# Side-chain swaps in an antibody against a Fluviicoccus protein

A phenylalanine on a surface loop, surrounded by aromatic side chains from both antibody chains, marks this site on the target, a surface-adhesin protein E-like domain-containing protein from Fluviicoccus. All complexes here are computer models, so the binding outcomes are predictions, not measurements.

Target: MRILPLALLAALPLLAHAETWSPAASRDGDTWTVDTDSIKSLTVAGKTVKQVSVRAKYKEITEDLGRQYNEVQTTDIYDCAGNTSATREEKQSLSGKPVHSRTTPDDQLEYIDIFPNTASADIAKVVCGK

Starting Fv: VH: EVQLVESGGGLIQPGGSLRLSCAASGFDFSYNYMSWVRQAPGKGLEWVSVIKLFGRTSYADSVKGRFTISRDNSKNTLYLQMSSLRAEDTAVYYCARNYRNSLAYWGQGTMVTVSS VL: DIQMTQSPFTLSASVGDRVTITCRASQSIGKYLNWYQQKPGKAPKLLIYAADELRSGVPSRFSGSESGTDFTLTISSLQPEDFATYYCQQYYDETFTFGQGTKVEIK

This is the structural model for those sequences.
């Protein structure tokens, strides 16, 4: 009488979504944190760039573009060689309540220069290893 | 095609208030820095104010506390609210789109005259 | 504030001349400098950004260079349409200071 072997169920590792939010900038009471686990290299329009998730918390409520918010979480693209960045995704919130979200297609990304002595420059030091 | 058209200039007495508008078209207003630059008659260019991403602003010391830059996405319009106006604020006021941290696109300007 | 000092304030030149305009920053600003051209009654026009990068469509007779805190706009062979006022502008910090301007006039 042959005993059928019990099928060995290999436990697939449950890959937890890893996030490590590290302080990157603090200016005039505003703070920016970077998810260092989100930093990845990718190719956009033939360029090697870095993508990163960023969370900004503003001391005061911002009124801009007809909206009020005090928090923005973005997915940013850093062109470290060209010293520019673009915003791929944004989510605006007012005290935890969603206000606005937007995703920009790659062919519509607007790259802006990273000014010295700004939050973007501080974030670039983390993302680009300067 | 990028177009910038200023309006709201005119004659005002010292201490008065005025709001300038800049109607923008041909680009995404959301991810652009926008500036006001002025030029007194016969004088050079003077940067006045910038509005940056996510509503962050900066002002020239000469106007800080008296001028407020803002914008409305639903109207694609940049504003400059001016108060406590002085004779030295007399100038042509240009709006300009910052692109690659330079003022690549300019309107034709609107004249503000502050005089008794 | 970062001060930008242009010289000369006025320059007389003839068509075909090599023209040089200088701009000095009061501190180090790297390559964070723009050059603009303005004709009477018109809005300024960007010529050069990042000290030496020509904007698309700007004639190659225009060039920019820097040495320390000294920045130079050069027109290699002046054309009739180049008679104008030229401004430098720093964008190293968020005060975006302009130079006083250099008027290039017909001799």
């Amino acid at each position: 009488m042959r005993i059928l072997p019990l099928a060995l169920l290999a436990a697939l590792p449950l890959l937890a979504h890893a996030e490590t939010w590290s302080p990157a900038a603090s200016r005039d009471g505003d703070t920016w944190t970077v998810d260092t686990d989100s930093i990845k290299s990718l190719t956009v329009a033939g360029k090697t760039v870095k993508q990163v998730s960023v969370r900004a918390k503003y001391k005061e409520i911002t009124e801009d573009l007809g909206r009020q918010y005090n928090e923005v979480q973005t997915t940013d693209i850093y062109d470290c060689a060209g010293n520019t960045s673009a915003t791929r995704e944004e989510k605006q919130s007012l005290s935890g309540k969603p206000v606005h979200s937007r995703t920009t297609p790659d062919d519509q990304l607007e790259y802006i220069d990273i000014f010295p002595n700004t939050a973007s420059a501080d974030i670039a030091k983390v993302v680009c290893g300067k | 095609e990028v177009q910038l058209v200023e309006s709201g200039g005119g004659l005002i007495q010292p201490g008065g208030s005025l709001r300038l508008s800049c109607a923008a078209s041909g680009f995404d207003f959301s991810y652009n820095y926008m500036s006001w630059v002025r030029q007194a008659p016969g004088k050079g260019l003077e940067w006045v104010s910038v509005i940056k991403l996510f509503g962050r602003t900066s002002y020239a010391d000469s106007v800080k506390g008296r001028f407020t830059i803002s914008r409305d996405n639903s109207k694609n319009t940049l504003y400059l609210q001016m108060s406590s106006l002085r004779a030295e604020d007399t100038a042509v006021y240009y709006c300009a789109r910052n692109y690659r941290n330079s003022l690549a696109y300019w309107g034709q300007g609107t004249m503000v005259t502050v005089s008794s | 504030d970062i001060q930008m000092t242009q010289s000369p304030f006025t320059l007389s030149a003839s068509v075909g001349d090599r023209v040089t305009i200088t701009c000095r920053a009061s501190q180090s600003i790297g390559k964070y400098l723009n050059w603009y051209q303005q004709k009477p009654g018109k809005a300024p026009k960007l010529l050069i950004y990042a000290a030496d990068e020509l904007r698309s469509g700007v004639p190659s007779r225009f060039s920019g260079s820097e040495s320390g805190t000294d920045f130079t706009l050069t027109i290699s062979s002046l054309q009739p349409e180049d008679f104008a006022t030229y401004y430098c502008q720093q964008y190293y910090d968020e005060t975006f200071t302009f130079g006083q301007g250099t008027k290039v006039e017909i001799k």

Binder residues carry VH or VL; all others belong to the target. Numbering is sequential along each chain. Each candidate is built on, and compared with, the best design so far, called the reference.

## VH N98Y

Q: VH Asn98, in CDR-H3, makes no lasting contact with the target. Should N98Y be avoided?

A: No, it boosts predicted binding, and this candidate becomes the reference. The tyrosine rests against Phe115, probably because its ring reaches further than asparagine can. VL Glu94 also gains contact with Thr118.

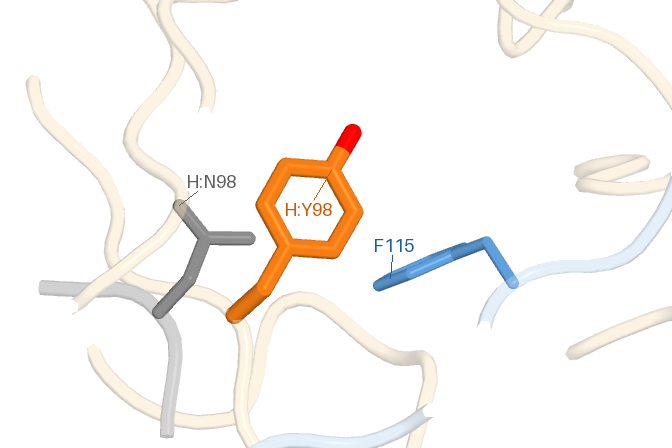
VH N98Y beside Phe115, with the old side chain gray, the new one orange and the target blue. Only one of the repeated predictions is pictured each time, with dashes for its possible hydrogen bonds; a bond that most other predictions lack is treated as absent in the text.

## VH Y31F and VL Y92F

Q: VH Tyr31 (CDR-H1) touches Thr87, Glu90 and Arg102 and hydrogen-bonds to Glu90. VL Tyr92 (CDR-L3) meets Asn117 through packing and a backbone hydrogen bond. Can I make both phenylalanine without losing binding?

A: Yes, predicted binding holds about steady, and the reference stays. VH Phe31 keeps only Arg102, VL Phe92 lies against Pro116, and VH Phe54 trades Tyr58 for Thr87. Neither hydroxyl seems essential.

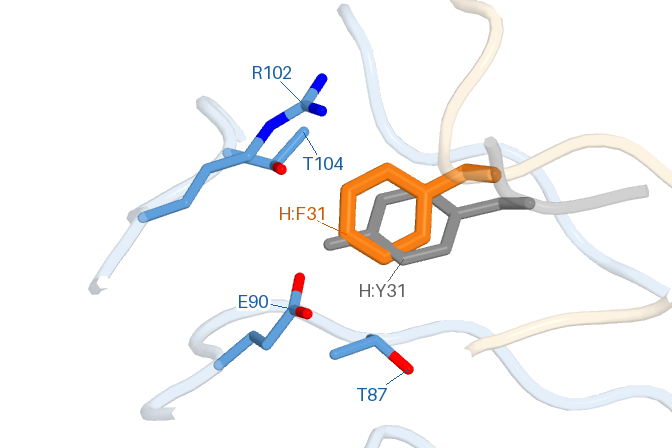
VH Y31F with Thr87, Glu90, Arg102 and Thr104.

## VH Y31W and VL Y32F

Q: VH Tyr31 sits against Thr87, Glu90 and Arg102, and VL Tyr32 (CDR-L1) against Pro116. Do these swaps disrupt association?

A: Yes, modeled association weakens. Both new rings keep those neighbors, but the Glu90 hydrogen bond goes, as does the contact between VH Phe54 and Tyr58. The previous candidate tolerates both losses, so tryptophan's bulk or the missing VL hydroxyl may be responsible.

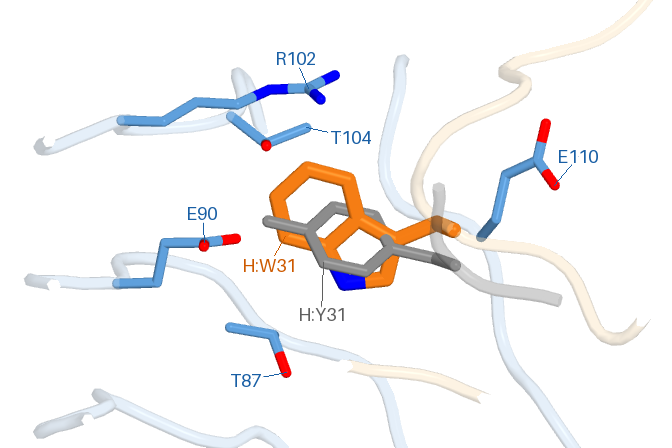
VH Y31W with Thr87, Glu90, Arg102, Thr104 and Glu110.

## VH F54R

Q: VH Phe54 (CDR-H2) covers Tyr58, Val72, Thr74 and Glu90 on the target's strands and has a backbone hydrogen bond with Tyr69. Is F54R likely to make the binder stickier?

A: No, predicted binding is about unchanged, so the swap is not kept. Arginine retains Tyr69, Val72 and Thr74, forms salt bridges with Asp76 and Glu90, and hydrogen-bonds to Thr87. These gains may be offset by the cost of desolvating a charge, the lost Tyr58 contact and the lost backbone bond between VH Asn101 and Asp113.

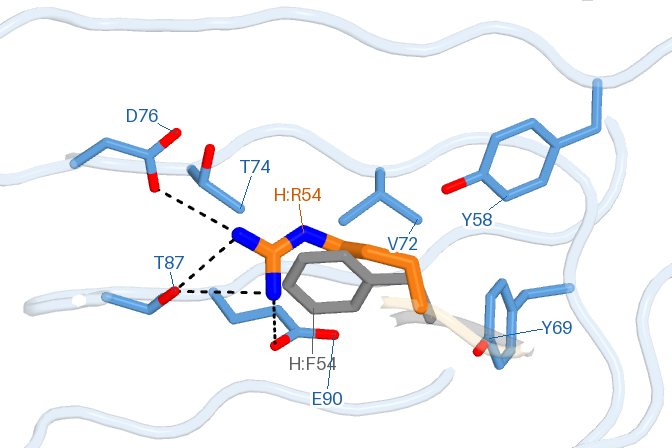
VH F54R with Tyr58, Tyr69, Val72, Thr74, Asp76, Thr87 and Glu90.

## VH Y33R

Q: VH Tyr33 (CDR-H1) leans on Ile112 and Phe115. Should Y33R be avoided?

A: Yes, predicted binding drops sharply. Arginine reaches the same residues, but its charge probably suits this hydrophobic patch poorly. Elsewhere, VH Tyr98 loses Phe115, VH Phe54 loses Tyr58, and VH Arg71 loses its backbone bond with Leu65.

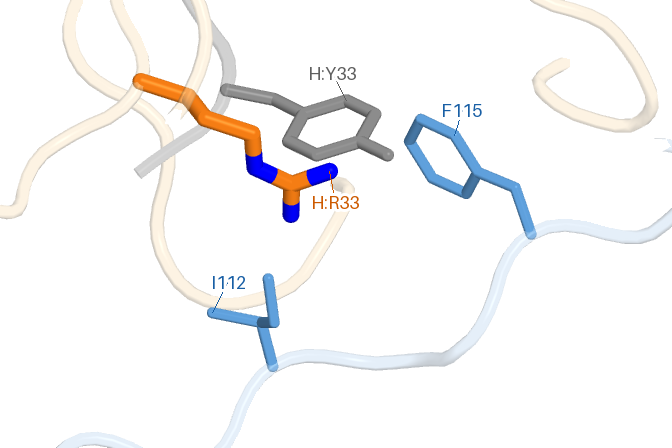
VH Y33R with Ile112 and Phe115.

## VH S58D

Q: VH Ser58 (CDR-H2) has no regular partner on the target. Can I introduce S58D without losing binding?

A: Yes, binding is predicted to improve, making this the new reference. Aspartate has no regular partner either, so direct contacts do not explain the gain.

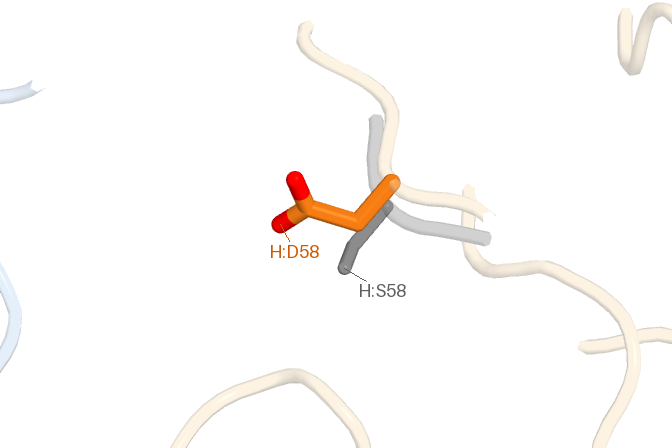
VH S58D, with no target residue near enough to draw.

## VH Y98I and VH N101W

Q: In CDR-H3, VH Tyr98 touches Phe115, and VH Asn101 has a backbone hydrogen bond with Asp113. Do these swaps disrupt association?

A: Yes, computed association is weaker. Both contacts persist, and tryptophan adds packing against Asn83, Thr84, Asp113 and Phe115. A wider footprint evidently need not mean a better fit, though neither swap can be singled out.

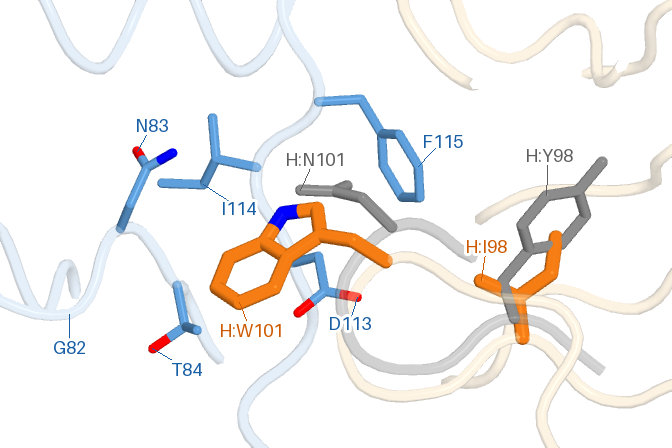
VH Y98I and N101W with Asn83, Thr84, Asp113 and Phe115.

## VH F54V and VH R56T

Q: VH Phe54 contacts Tyr69, Val72, Thr74 and Glu90. Its CDR-H2 neighbor VH Arg56 forms a salt bridge with Asp30, lies against Tyr58 and hydrogen-bonds to Thr62. Is this pair of swaps likely to make the binder stickier?

A: No, it is predicted to be far less sticky. The model cannot place the binder reliably, leaving the new contacts unknown. The shorter side chains may fail to reach the strands.

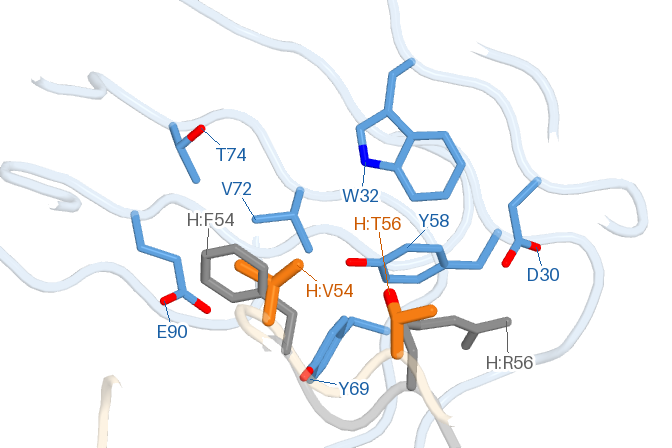
VH F54V and R56T with Asp30, Tyr58, Tyr69, Val72, Thr74 and Glu90.

## VH N101G

Q: VH Asn101 meets Asp113 through a backbone hydrogen bond. Should N101G be avoided?

A: Yes, predicted binding drops. Glycine preserves that bond, so the contacts offer no explanation. Added flexibility in CDR-H3 is one possibility.

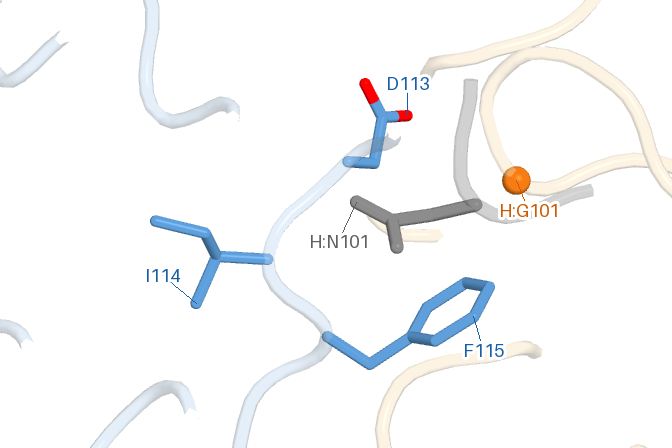
VH N101G with Asp113, Ile114 and Phe115.

## VH R56N

Q: VH Arg56 engages Asp30, Tyr58 and Thr62. Can I use asparagine here without worrying about binding?

A: No, binding is expected to fall steeply. Asparagine only grazes Asp30 and Trp32, although VH Phe54 picks up Thr87. A short, neutral amide probably cannot replace arginine's reach and charge.

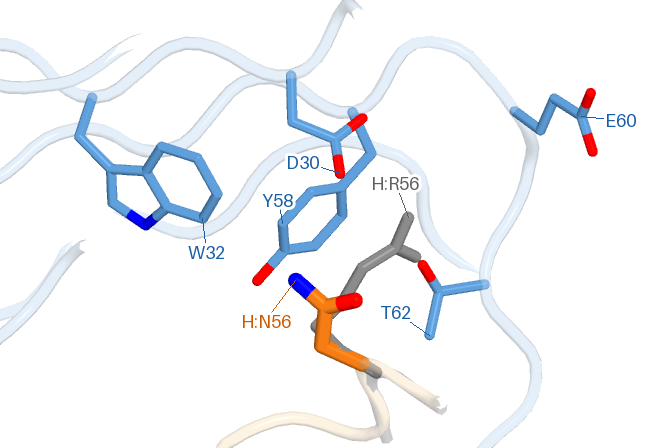
VH R56N with Asp30, Trp32, Tyr58, Glu60 and Thr62.

## VH R56E

Q: Glutamate now replaces VH Arg56, the partner of Asp30, Tyr58 and Thr62. Does R56E disrupt association?

A: Yes, modeled association suffers severely. Glutamate merely brushes Trp32 and Tyr58, and Asp30 may repel it. Since neutral asparagine also fares badly, losing arginine's interactions is the likely common cause.

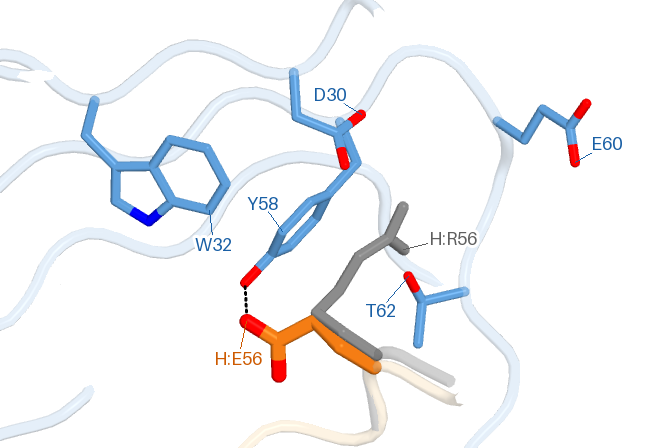
VH R56E with Asp30, Trp32, Tyr58, Glu60 and Thr62.

## VH Y31L and VL Y91W

Q: VH Tyr31 touches Thr87 and Arg102 and hydrogen-bonds to Glu90, while VL Tyr91 (CDR-L3) borders Phe115. Are these swaps likely to make the binder stickier?

A: No, it is predicted to be less sticky. VL Trp91 stays on Phe115, but VH Leu31 hardly reaches Arg102 and Ile112. The cost could come from losing the VH ring, enlarging the VL ring, or both.

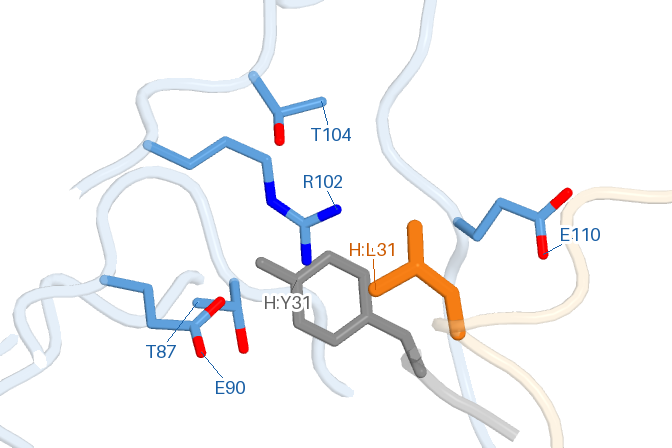
VH Y31L with Thr87, Glu90, Arg102, Thr104 and Glu110.

## VH R97Y

Q: VH Arg97 (CDR-H3) forms a salt bridge with Glu110 in the starting design but only skims it in the reference. Should R97Y be avoided?

A: Not necessarily; it is predicted to be neutral, and the reference stands. Tyrosine finds no consistent partner, while VH Phe54 gains Thr87. The arginine's marginal contact apparently contributes little.

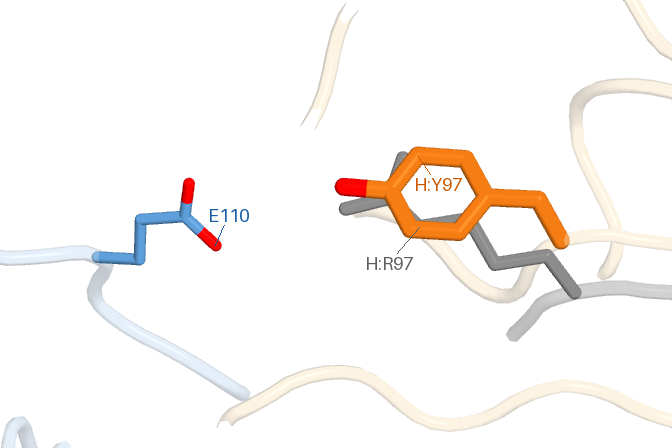
VH R97Y with Glu110.

## VH F29V and VH N32Y

Q: In CDR-H1, VH Phe29 makes faint contact with Leu65, as VH Asn32 does with Glu110. Can I make both swaps without losing binding?

A: Yes, predicted binding improves, and this candidate becomes the reference. VH Val29 has no stable contact, while VH Tyr32 hydrogen-bonds to Glu110 and lies across it and Ile112. VH Tyr31 exchanges Thr87 and its Glu90 bond for a bond to Thr104, VH Phe54 gains Thr87, and VH Asn101 bonds to the Ile114 backbone. VH Asp28 loses its salt bridge with Arg102. The tyrosine's reach is a plausible explanation, but neither swap is tested alone.

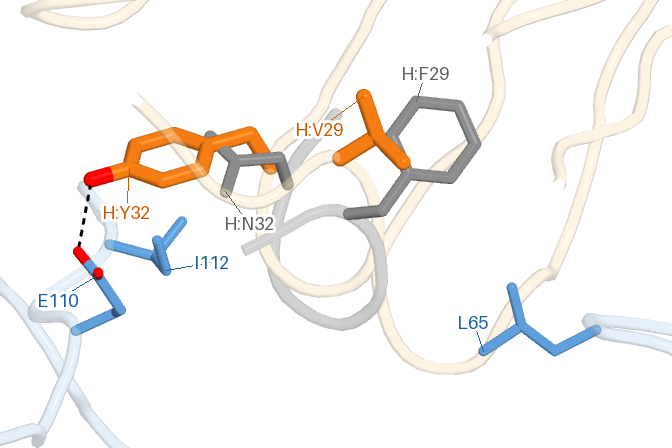
VH F29V and N32Y with Leu65, Glu110 and Ile112.

## VH F29V, N32Y, S58D and N98Y together

The best design carries these four swaps and is predicted to bind far better than the start, with a confidently modeled interface.

Final Fv: VH: EVQLVESGGGLIQPGGSLRLSCAASGFDVSYYYMSWVRQAPGKGLEWVSVIKLFGRTDYADSVKGRFTISRDNSKNTLYLQMSSLRAEDTAVYYCARYYRNSLAYWGQGTMVTVSS VL: DIQMTQSPFTLSASVGDRVTITCRASQSIGKYLNWYQQKPGKAPKLLIYAADELRSGVPSRFSGSESGTDFTLTISSLQPEDFATYYCQQYYDETFTFGQGTKVEIK

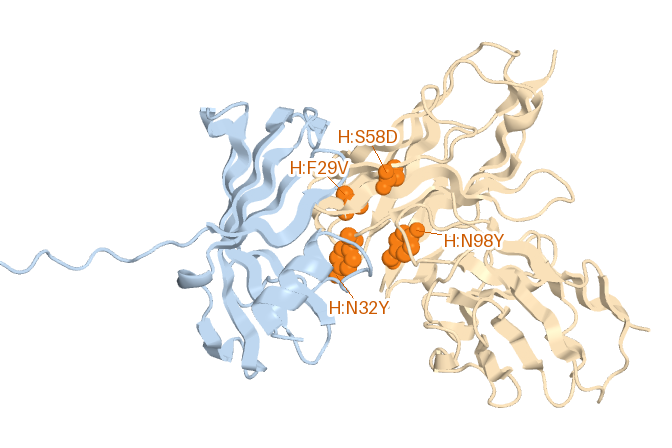
The final complex, with the target pale blue, the binder pale orange and the changed side chains as orange spheres.

## What this target wants from a binder

The predictions favor aromatic side chains along the target loop from Glu110 to Asn117. VH Tyr33, VH Tyr98 and VL Phe96 surround Phe115, VH Tyr32 covers Glu110 and Ile112, and VL tyrosines meet Pro116 and Asn117.

On the strands, they favor the long, positive VH Arg56 beside Asp30 and Tyr58, with framework VH Arg71 paired to Asp64. VH position 54 accepts phenylalanine or arginine over Val72 and Thr74, and VH position 31 accepts tyrosine or phenylalanine against Arg102. Aspartate is preferred to serine at VH position 58, despite lacking a steady contact.

The models argue most strongly against shortening VH Arg56, reversing its charge, or putting arginine at VH position 33. Glycine at VH position 101 is also disfavored, and extra contacts alone do not ensure better predicted binding.